Side-chain requirements for a nanobody against DnaJ homolog subfamily C member 3

A largely helical surface that mixes small apolar side chains with charged and polar ones poses a problem of fit: a binder must cover the hydrophobic patches without crowding them or leaving buried polar groups unpaired. Here the surface belonged to DnaJ homolog subfamily C member 3 (isoform X2), and the binder was a nanobody of 118 residues. All structures and binding effects described below were computed, and none was measured.

Target sequence: MVAPGSVSSRLGSVFPFLLVLVDLQYEGAECGVNADVEKHLELGKKLLAAGQLADALSQFHAAVDGDPDNYIAYYRRATVFLAMGKSKAALPDLTKVIELKMDFTAARLQRGHLLLKQGKLDEAEDDFKKVVS

Starting nanobody: EVQLQASGGGLVQPGGSLRLSCAASGITLGVFSTSWYRQAPGKQREVVATIDFLGRTKYQDSVEGRFTISRDMAKNTVYLQMNSLKPEDTAVYFCNAKLDPLGGTDYWGQGTQVTVSS

Backbone model:
């Protein structure tokens, strides 16, 4: 239901009072599921900042399991693998990041670099061209 | 445990040279963007030189031509060669390693003092 949202310039706005009550009821259930994934991402980020790479990896594994369409979870897991020097393990995650968010420049640069080290010159060039274009 | 150990600072006369080192443990620097920052007394920390994981370098205008950032991946170490030093280069120098633009991979070394005075 869209209220005449004269204060809001956004189309699709609904009467705020009624939607707020309904949103509170359902948002609790949705936040519970998303909150678990967000907890894994936040804890993993803190562990990563503290330099605890193995523990961060475990949290990002759980985040990916909880939301397999979350490109941030894949990217974070890839960055832990890269920091550990486990380039082969990072490649599938970088590929998934690019599939989910194809304008994510850092993932393209990192995948291009790894592909170049594997001698896959044409594939690496493709990633690098997407960054500069 | 991730650690960046910066070293090589000291007292030098104008026109002299110093080489700073930043040795990393707990991470493999080859996939990081590594930067040298400096902070003079009463001033904000500023980036001096950067080398990205592809080996591309970038310099602050005031040091270009005088400073050279480089890395030795076998030693997991990044260097800053500082030539033709000026009193304006006096600062505490810090190394930084960054991998993830979303945060969480921004690691800092302890600072090393560089003093250029006669």
């Amino acid at each position: 239901m869209v209220a005449p949202g004269s204060v809001s310039s956004r189309l699709g706005s609904v009467f705020p009072f009624l939607l707020v009550l309904v949103d509170l009821q359902y948002e609790g259930a949705e936040c519970g599921v998303n909150a678990d994934v967000e907890k894994h991402l936040e804890l993993g980020k803190k562990l990563l900042a503290a330099g605890q790479l193995a523990d961060a990896l475990s949290q990002f594994h759980a985040a990916v399991d909880g939301d397999p369409d979350n490109y941030i979870a894949y990217y974070r897991r890839a960055t832990v693998f890269l920091a550990m020097g486990k380039s082969k393990a990072a490649l599938p995650d970088l590929t998934k990041v690019i599939e989910l968010k194809m304008d994510f420049t850092a993932a393209r640069l990192q995948r291009g670099h790894l592909l170049l080290k594997q001698g896959k010159l044409d594939e690496a060039e493709d990633d690098f061209k997407k960054v500069v274009s | 445990e991730v650690q960046l150990q910066a070293s090589g600072g000291g007292l030098v006369q104008p026109g002299g040279s110093l080489r700073l080192s930043c040795a990393a443990s707990g991470i493999t620097l080859g996939v990081f963007s590594t930067s040298w920052y400096r902070q003079a007394p009463g001033k904000q920390r500023e980036v001096v030189a950067t080398i990205d994981f592809l080996g591309r370098t970038k310099y602050q205008d005031s040091v270009e031509g005088r400073f050279t950032i480089s890395r030795d991946m076998a030693k997991n170490t990044v260097y800053l060669q500082m030539n033709s030093l000026k009193p304006e280069d006096t600062a505490v120098y810090f190394c930084n390693a960054k991998l993830d633009p979303l945060g969480g991979t921004d690691y800092w070394g302890q600072g090393t003092q560089v003093t250029v005075s006669s």

Residues were numbered sequentially along each chain, without an antibody numbering scheme. In the starting model, the nanobody's CDR1 lay against target Leu82 and Ala83, and CDR2 against Leu109, Gln110 and His113. CDR3 reached from target Leu48 and Ala49 to Tyr75, Arg76 and Ala106. Each candidate carried one mutation in the nanobody and was compared with the incumbent, the best design up to that point.

1. Following G104A in CDR3, the complex showed improved predicted binding. Gly104 had formed a backbone hydrogen bond with target Ala49, whereas Ala104 lacked this bond and only grazed target Lys45, Leu48 and Arg76. These contacts did not explain the gain, although alanine may have helped by restricting a flexible loop. The candidate became the incumbent.

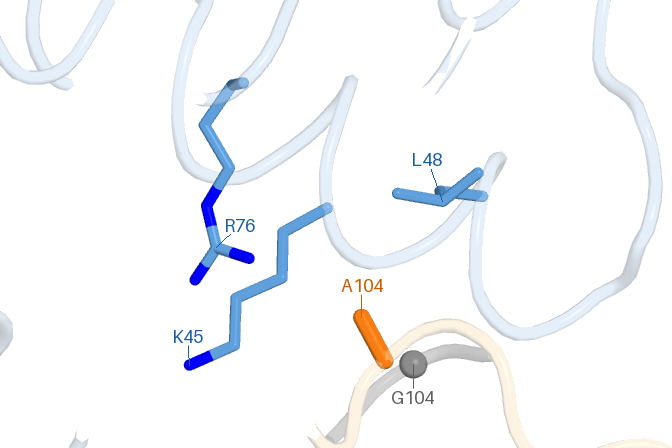
G104A near target Lys45, Leu48 and Arg76, with the old binder laid onto the new pose; in close-ups the old side chain is gray, the new one orange and target residues blue. These views use one predicted model apiece and draw its polar contacts as dashes; only those that persist from model to model count as bonds in the text.

2. Introduced into the incumbent, T28N in CDR1 boosted modelled binding. Asn28 kept the backbone hydrogen bond that Thr28 had made with target Ala83 and also packed against target Gly85. Elsewhere, binder Phe53 reached target Lys117, while binder Leu99 gained contact with Leu82 and a backbone hydrogen bond to Gln110. The benefit may therefore have been spread across the interface, and the mutation was carried forward.

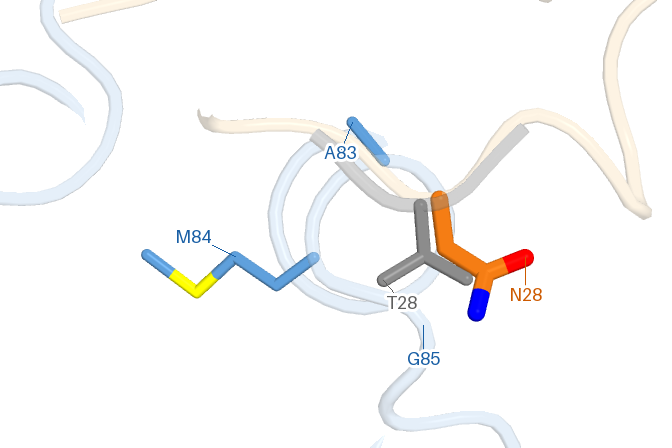
T28N beside target Ala83, Met84 and Gly85.

3. The predicted grip of the Y107L variant loosened greatly. Tyr107, in CDR3, had hydrogen-bonded to the backbone of target Leu48 and rested on Gly51; with leucine, no reliable binding geometry emerged. Leucine has neither the hydroxyl nor the flat ring, and either loss could have mattered.

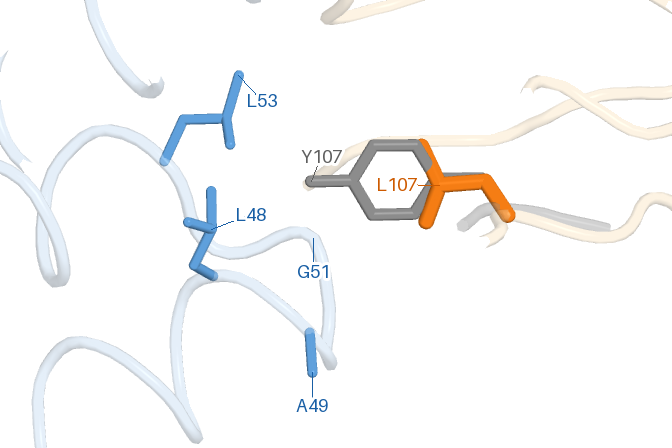
Y107L overlaid on the earlier pose, with target Leu48, Ala49, Gly51 and Leu53.

4. Relative to the incumbent, G30I in CDR1 was predicted to disfavor complex formation. The backbone of Gly30 had hydrogen-bonded to target Lys117, whereas Ile30 merely packed against that lysine, and binder Asp100 lost contact with target Thr79. A branched side chain probably suited this stretch of loop less well than flexible glycine.

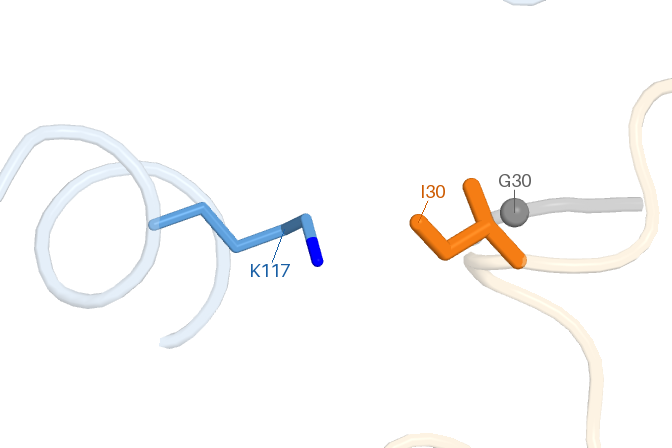
G30I beside target Lys117.

5. The CDR3 mutation L99S worsened computed binding severely. Leu99 had packed against target Leu82 and Ala83, with its backbone hydrogen-bonded to Gln110, and the serine variant could not be placed with confidence. Serine retains the backbone groups, so the likelier cause was the loss of hydrophobic bulk over an apolar patch.

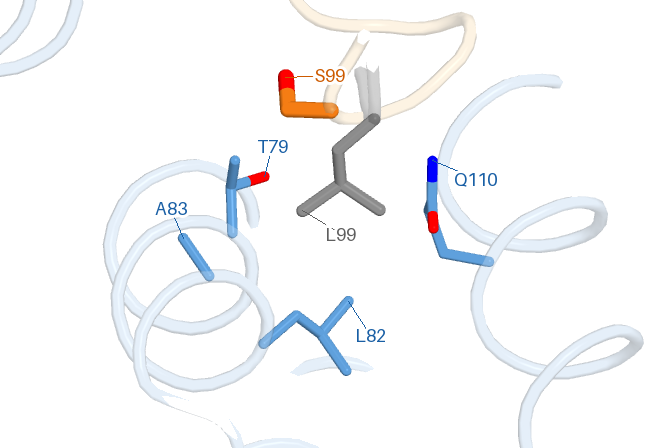
L99S overlaid on the earlier pose, with target Thr79, Leu82, Ala83 and Gln110.

6. Carrying P101R in CDR3, the modelled complex appeared far less stable than the incumbent. Pro101 had sat against target Ala106, and arginine left the binding mode uncertain. A long, charged side chain may have fitted poorly there, and the loop also lost the constraint of the proline ring.

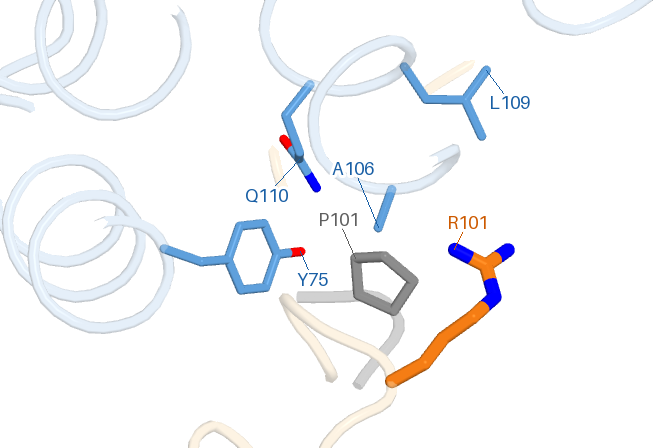
P101R among target Tyr75, Ala106, Leu109 and Gln110.

7. Following N28Y, predicted binding was heavily impaired. No dependable model of the complex was obtained, so neither the backbone bond from binder Asn28 to target Ala83 nor its contact with Gly85 could be followed. Since threonine and asparagine had both been accommodated, the aromatic ring was plausibly too large for this close approach.

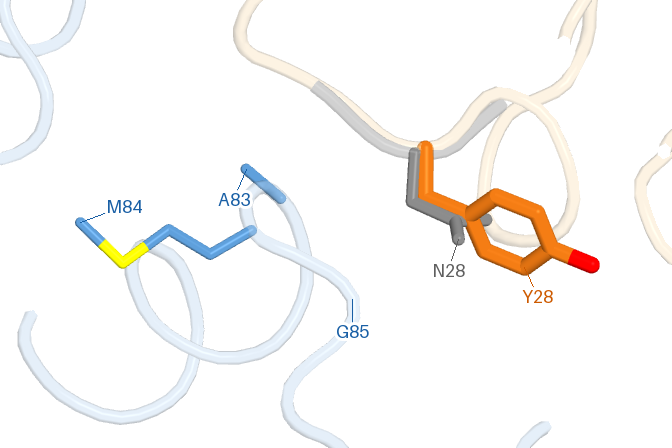
N28Y overlaid on the earlier pose, with target Ala83, Met84 and Gly85.

8. Substituted into the incumbent, G26S in CDR1 strengthened predicted binding. Like glycine, Ser26 made only marginal contact with target Leu53 and Ala83, but the nanobody shifted on the target. Binder Phe53 regained Leu109 and Gln110, and binder Leu54 regained His113. In exchange, binder Asn28 left Gly85, and binder Gly30 and Phe53 both left Lys117. The gain thus seemed indirect, perhaps reflecting better seating of CDR2, and this candidate became the incumbent.

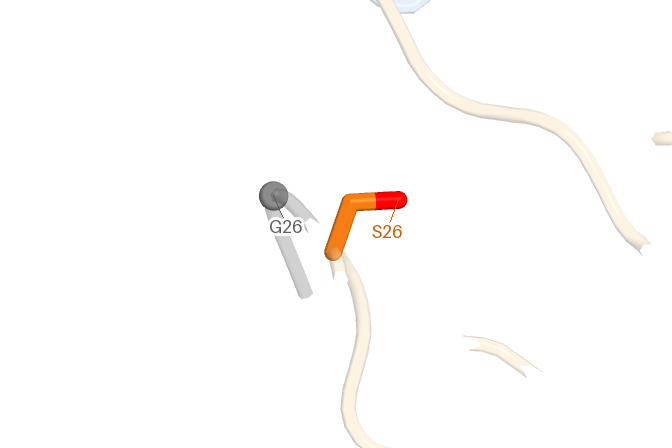
G26S, with no target residue close enough to be drawn.

9. The modelled grip of the F53S variant slackened sharply. Phe53, in CDR2, had covered target Leu109, Gln110 and His113, whereas serine only brushed His113 and Lys117. Binder Val31, Leu99 and Pro101 also lost contact with target Leu82, Thr79 and Tyr75, respectively. Binder Asn28 returned to Gly85 and Gly30 to Lys117, but this apparently could not replace the broad surface of the ring.

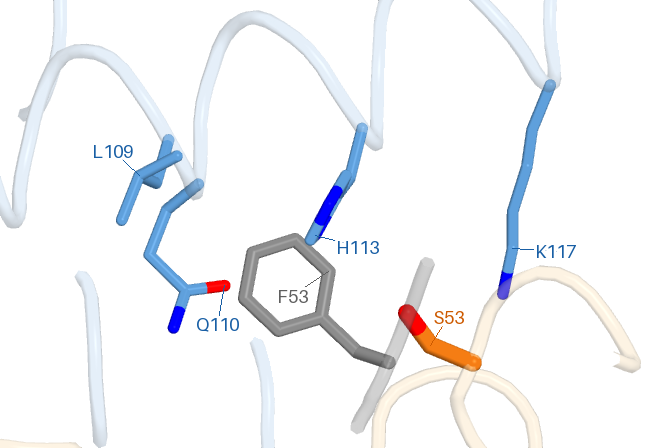
F53S with target Leu109, Gln110, His113 and Lys117.

10. Compared with the incumbent, P101V was predicted to disfavor complex formation strongly. Binder Pro101 had been packing against target Tyr75 and Ala106, and valine gave no trustworthy arrangement of the two chains. Because valine is apolar and similar in size, this result and that of P101R together suggested a need for proline's ring shape or backbone constraint.

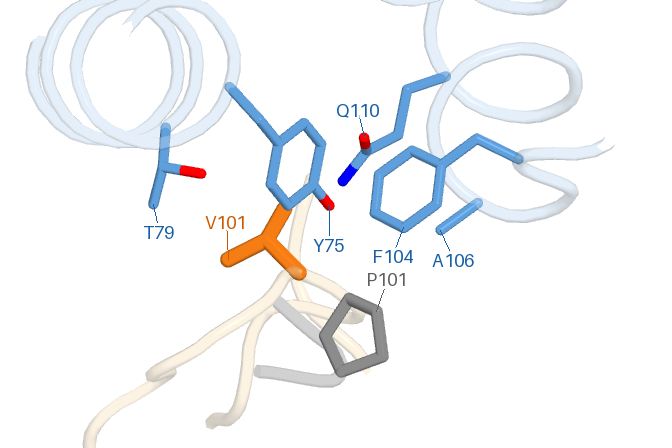
P101V overlaid on the earlier pose, with target Tyr75, Thr79, Phe104, Ala106 and Gln110.

11. The CDR1 mutation V31I worsened computed binding considerably. Isoleucine packed against target Leu82 as valine had, but binder Leu54 lost His113 and binder Pro101 lost Tyr75, while binder Ala104 gained a backbone hydrogen bond with Ala49. The local contact did not account for so large a penalty; the added methyl group may have unsettled the other loops.

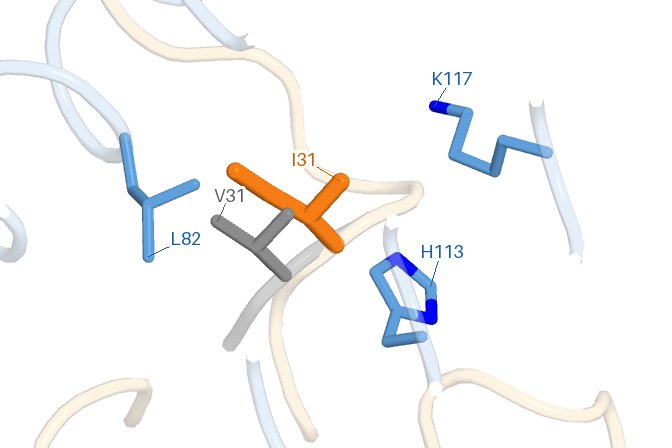
V31I with target Leu82, His113 and Lys117.

12. Carrying V31L, the complex appeared about as stable as the incumbent in the prediction. Leu31 kept target Leu82 and extended to Leu114 and Lys117, and binder Asn28 again touched Gly85. The extra contacts brought no clear advantage, and valine was retained. Since leucine and isoleucine are isomers, their different outcomes pointed to shape rather than volume.

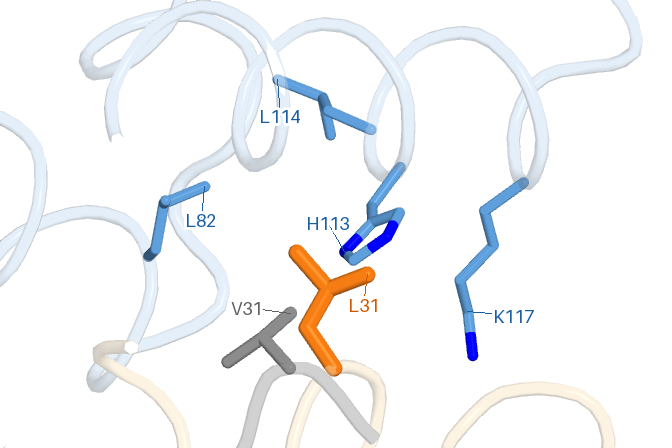
V31L with target Leu82, His113, Leu114 and Lys117.

13. Following L54F in CDR2, the complex showed weaker predicted binding. Leu54 had packed against target His113, whereas the phenylalanine lay against Leu109 and Phe128 instead. These new hydrophobic contacts seemingly did not compensate for leaving the histidine.

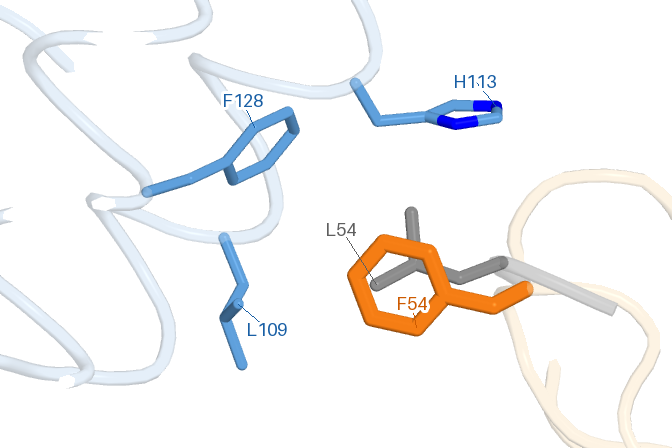
L54F with target Leu109, His113 and Phe128.

14. Placed in the incumbent, L102I in CDR3 drastically impaired modelled binding. Leu102 had lain against target Tyr75 and Arg76, and the isoleucine variant found no convincing position on the target. With hydrophobicity essentially unchanged, branching closer to the backbone may have disturbed the loop or its fit against the helix.

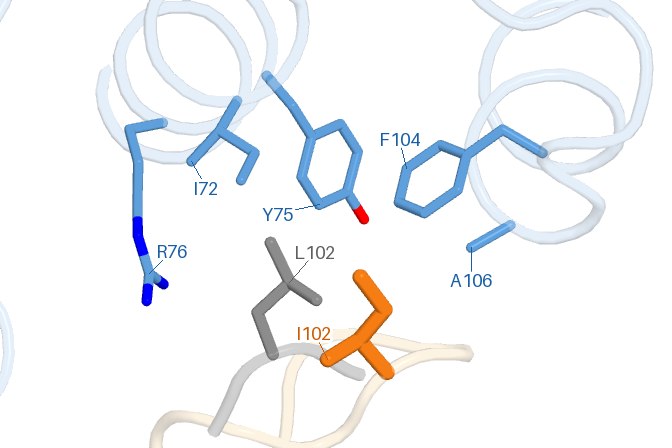
L102I overlaid on the earlier pose, with target Ile72, Tyr75, Arg76, Phe104 and Ala106.

15. The computed grip of the A104Y variant loosened markedly. In the incumbent, binder Ala104 had come to pack against target Leu48; with tyrosine, the complex could not be modelled reliably. A space that suited a methyl group probably had no room for a phenol ring.

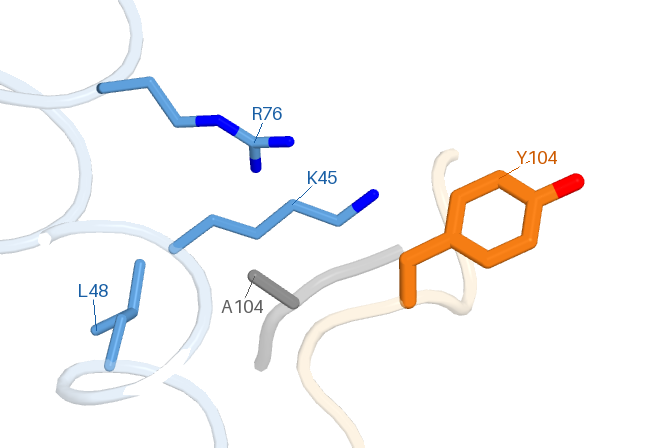
A104Y overlaid on the earlier pose, with target Lys45, Leu48 and Arg76.

16. Relative to the incumbent, the reversion A104G was predicted to disfavor complex formation greatly. It removed the methyl group that had met target Leu48, and no well-defined binding mode remained. Glycine had been accommodated in the starting design, so the interface may have grown more dependent on alanine's packing or stiffness after the CDR1 mutations.

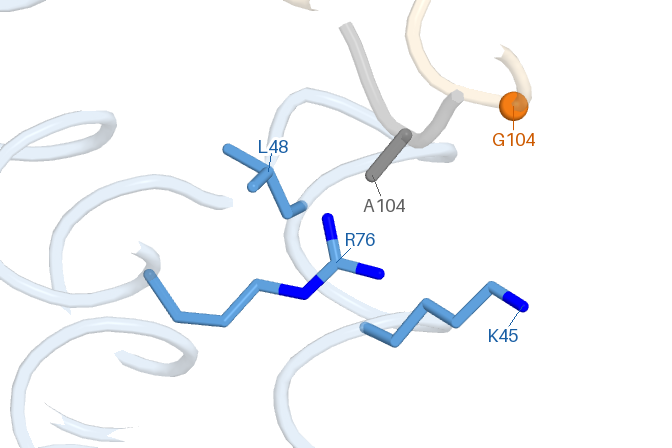
A104G overlaid on the earlier pose, with target Lys45, Leu48 and Arg76.

17. The mutation F53T worsened predicted binding substantially. Threonine gave up the ring's packing on target Leu109 and Gln110 and scarcely reached His113. Binder Leu99 lost Leu82 and binder Leu102 lost Arg76, although binder Asp100 gained a hydrogen bond to Tyr75. As with serine, a small polar side chain appeared unable to cover this helix face.

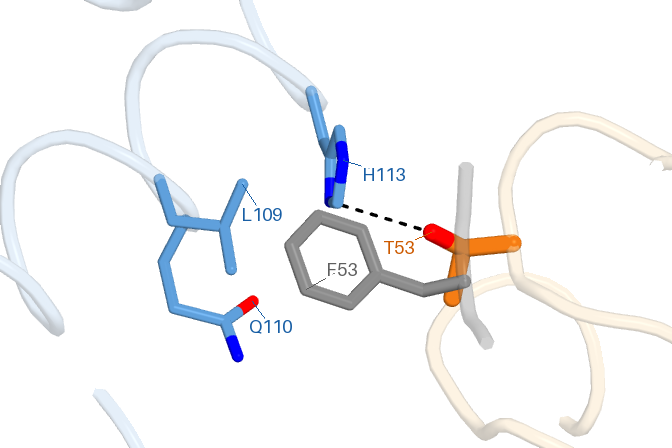
F53T with target Leu109, Gln110 and His113.

The best design overall was candidate 8, which combined G104A, T28N and G26S. Its predicted binding was far better than that of the starting nanobody, and its interface was modelled with confidence.

Final nanobody: EVQLQASGGGLVQPGGSLRLSCAASSINLGVFSTSWYRQAPGKQREVVATIDFLGRTKYQDSVEGRFTISRDMAKNTVYLQMNSLKPEDTAVYFCNAKLDPLGATDYWGQGTQVTVSS

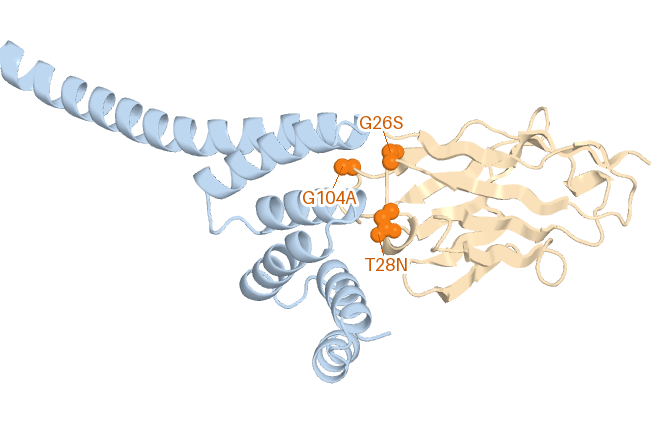
The final complex, with the target pale blue, the binder pale orange and the side chains that differ from the start as orange spheres.

Taken together, the predictions favored a binder with closely fitted, mostly apolar side chains. In CDR3, these were Leu99 on target Thr79, Leu82 and Ala83; Pro101 on Tyr75 and Ala106; Leu102 on Tyr75 and Arg76; and Ala104 on Leu48. Binder Tyr107 added a hydrogen bond to the Leu48 backbone, and binder Asp100 formed a salt bridge with Arg76, although that position was never varied. In CDR2, they favored the Phe53 ring across target Leu109, Gln110 and His113, with Leu54 also on His113. In CDR1, they preferred serine at 26, glycine at 30, valine or leucine at 31 against target Leu82, and asparagine at 28, with its backbone paired to target Ala83.

The predictions argued against small polar residues at binder positions 53 and 99, aromatic rings at 28, 54 and 104, and isoleucine at 30, 31 and 102. They also disfavored replacing Pro101 or Tyr107, or returning position 104 to glycine. On this target, matching shape appeared to matter more than adding hydrophobic surface.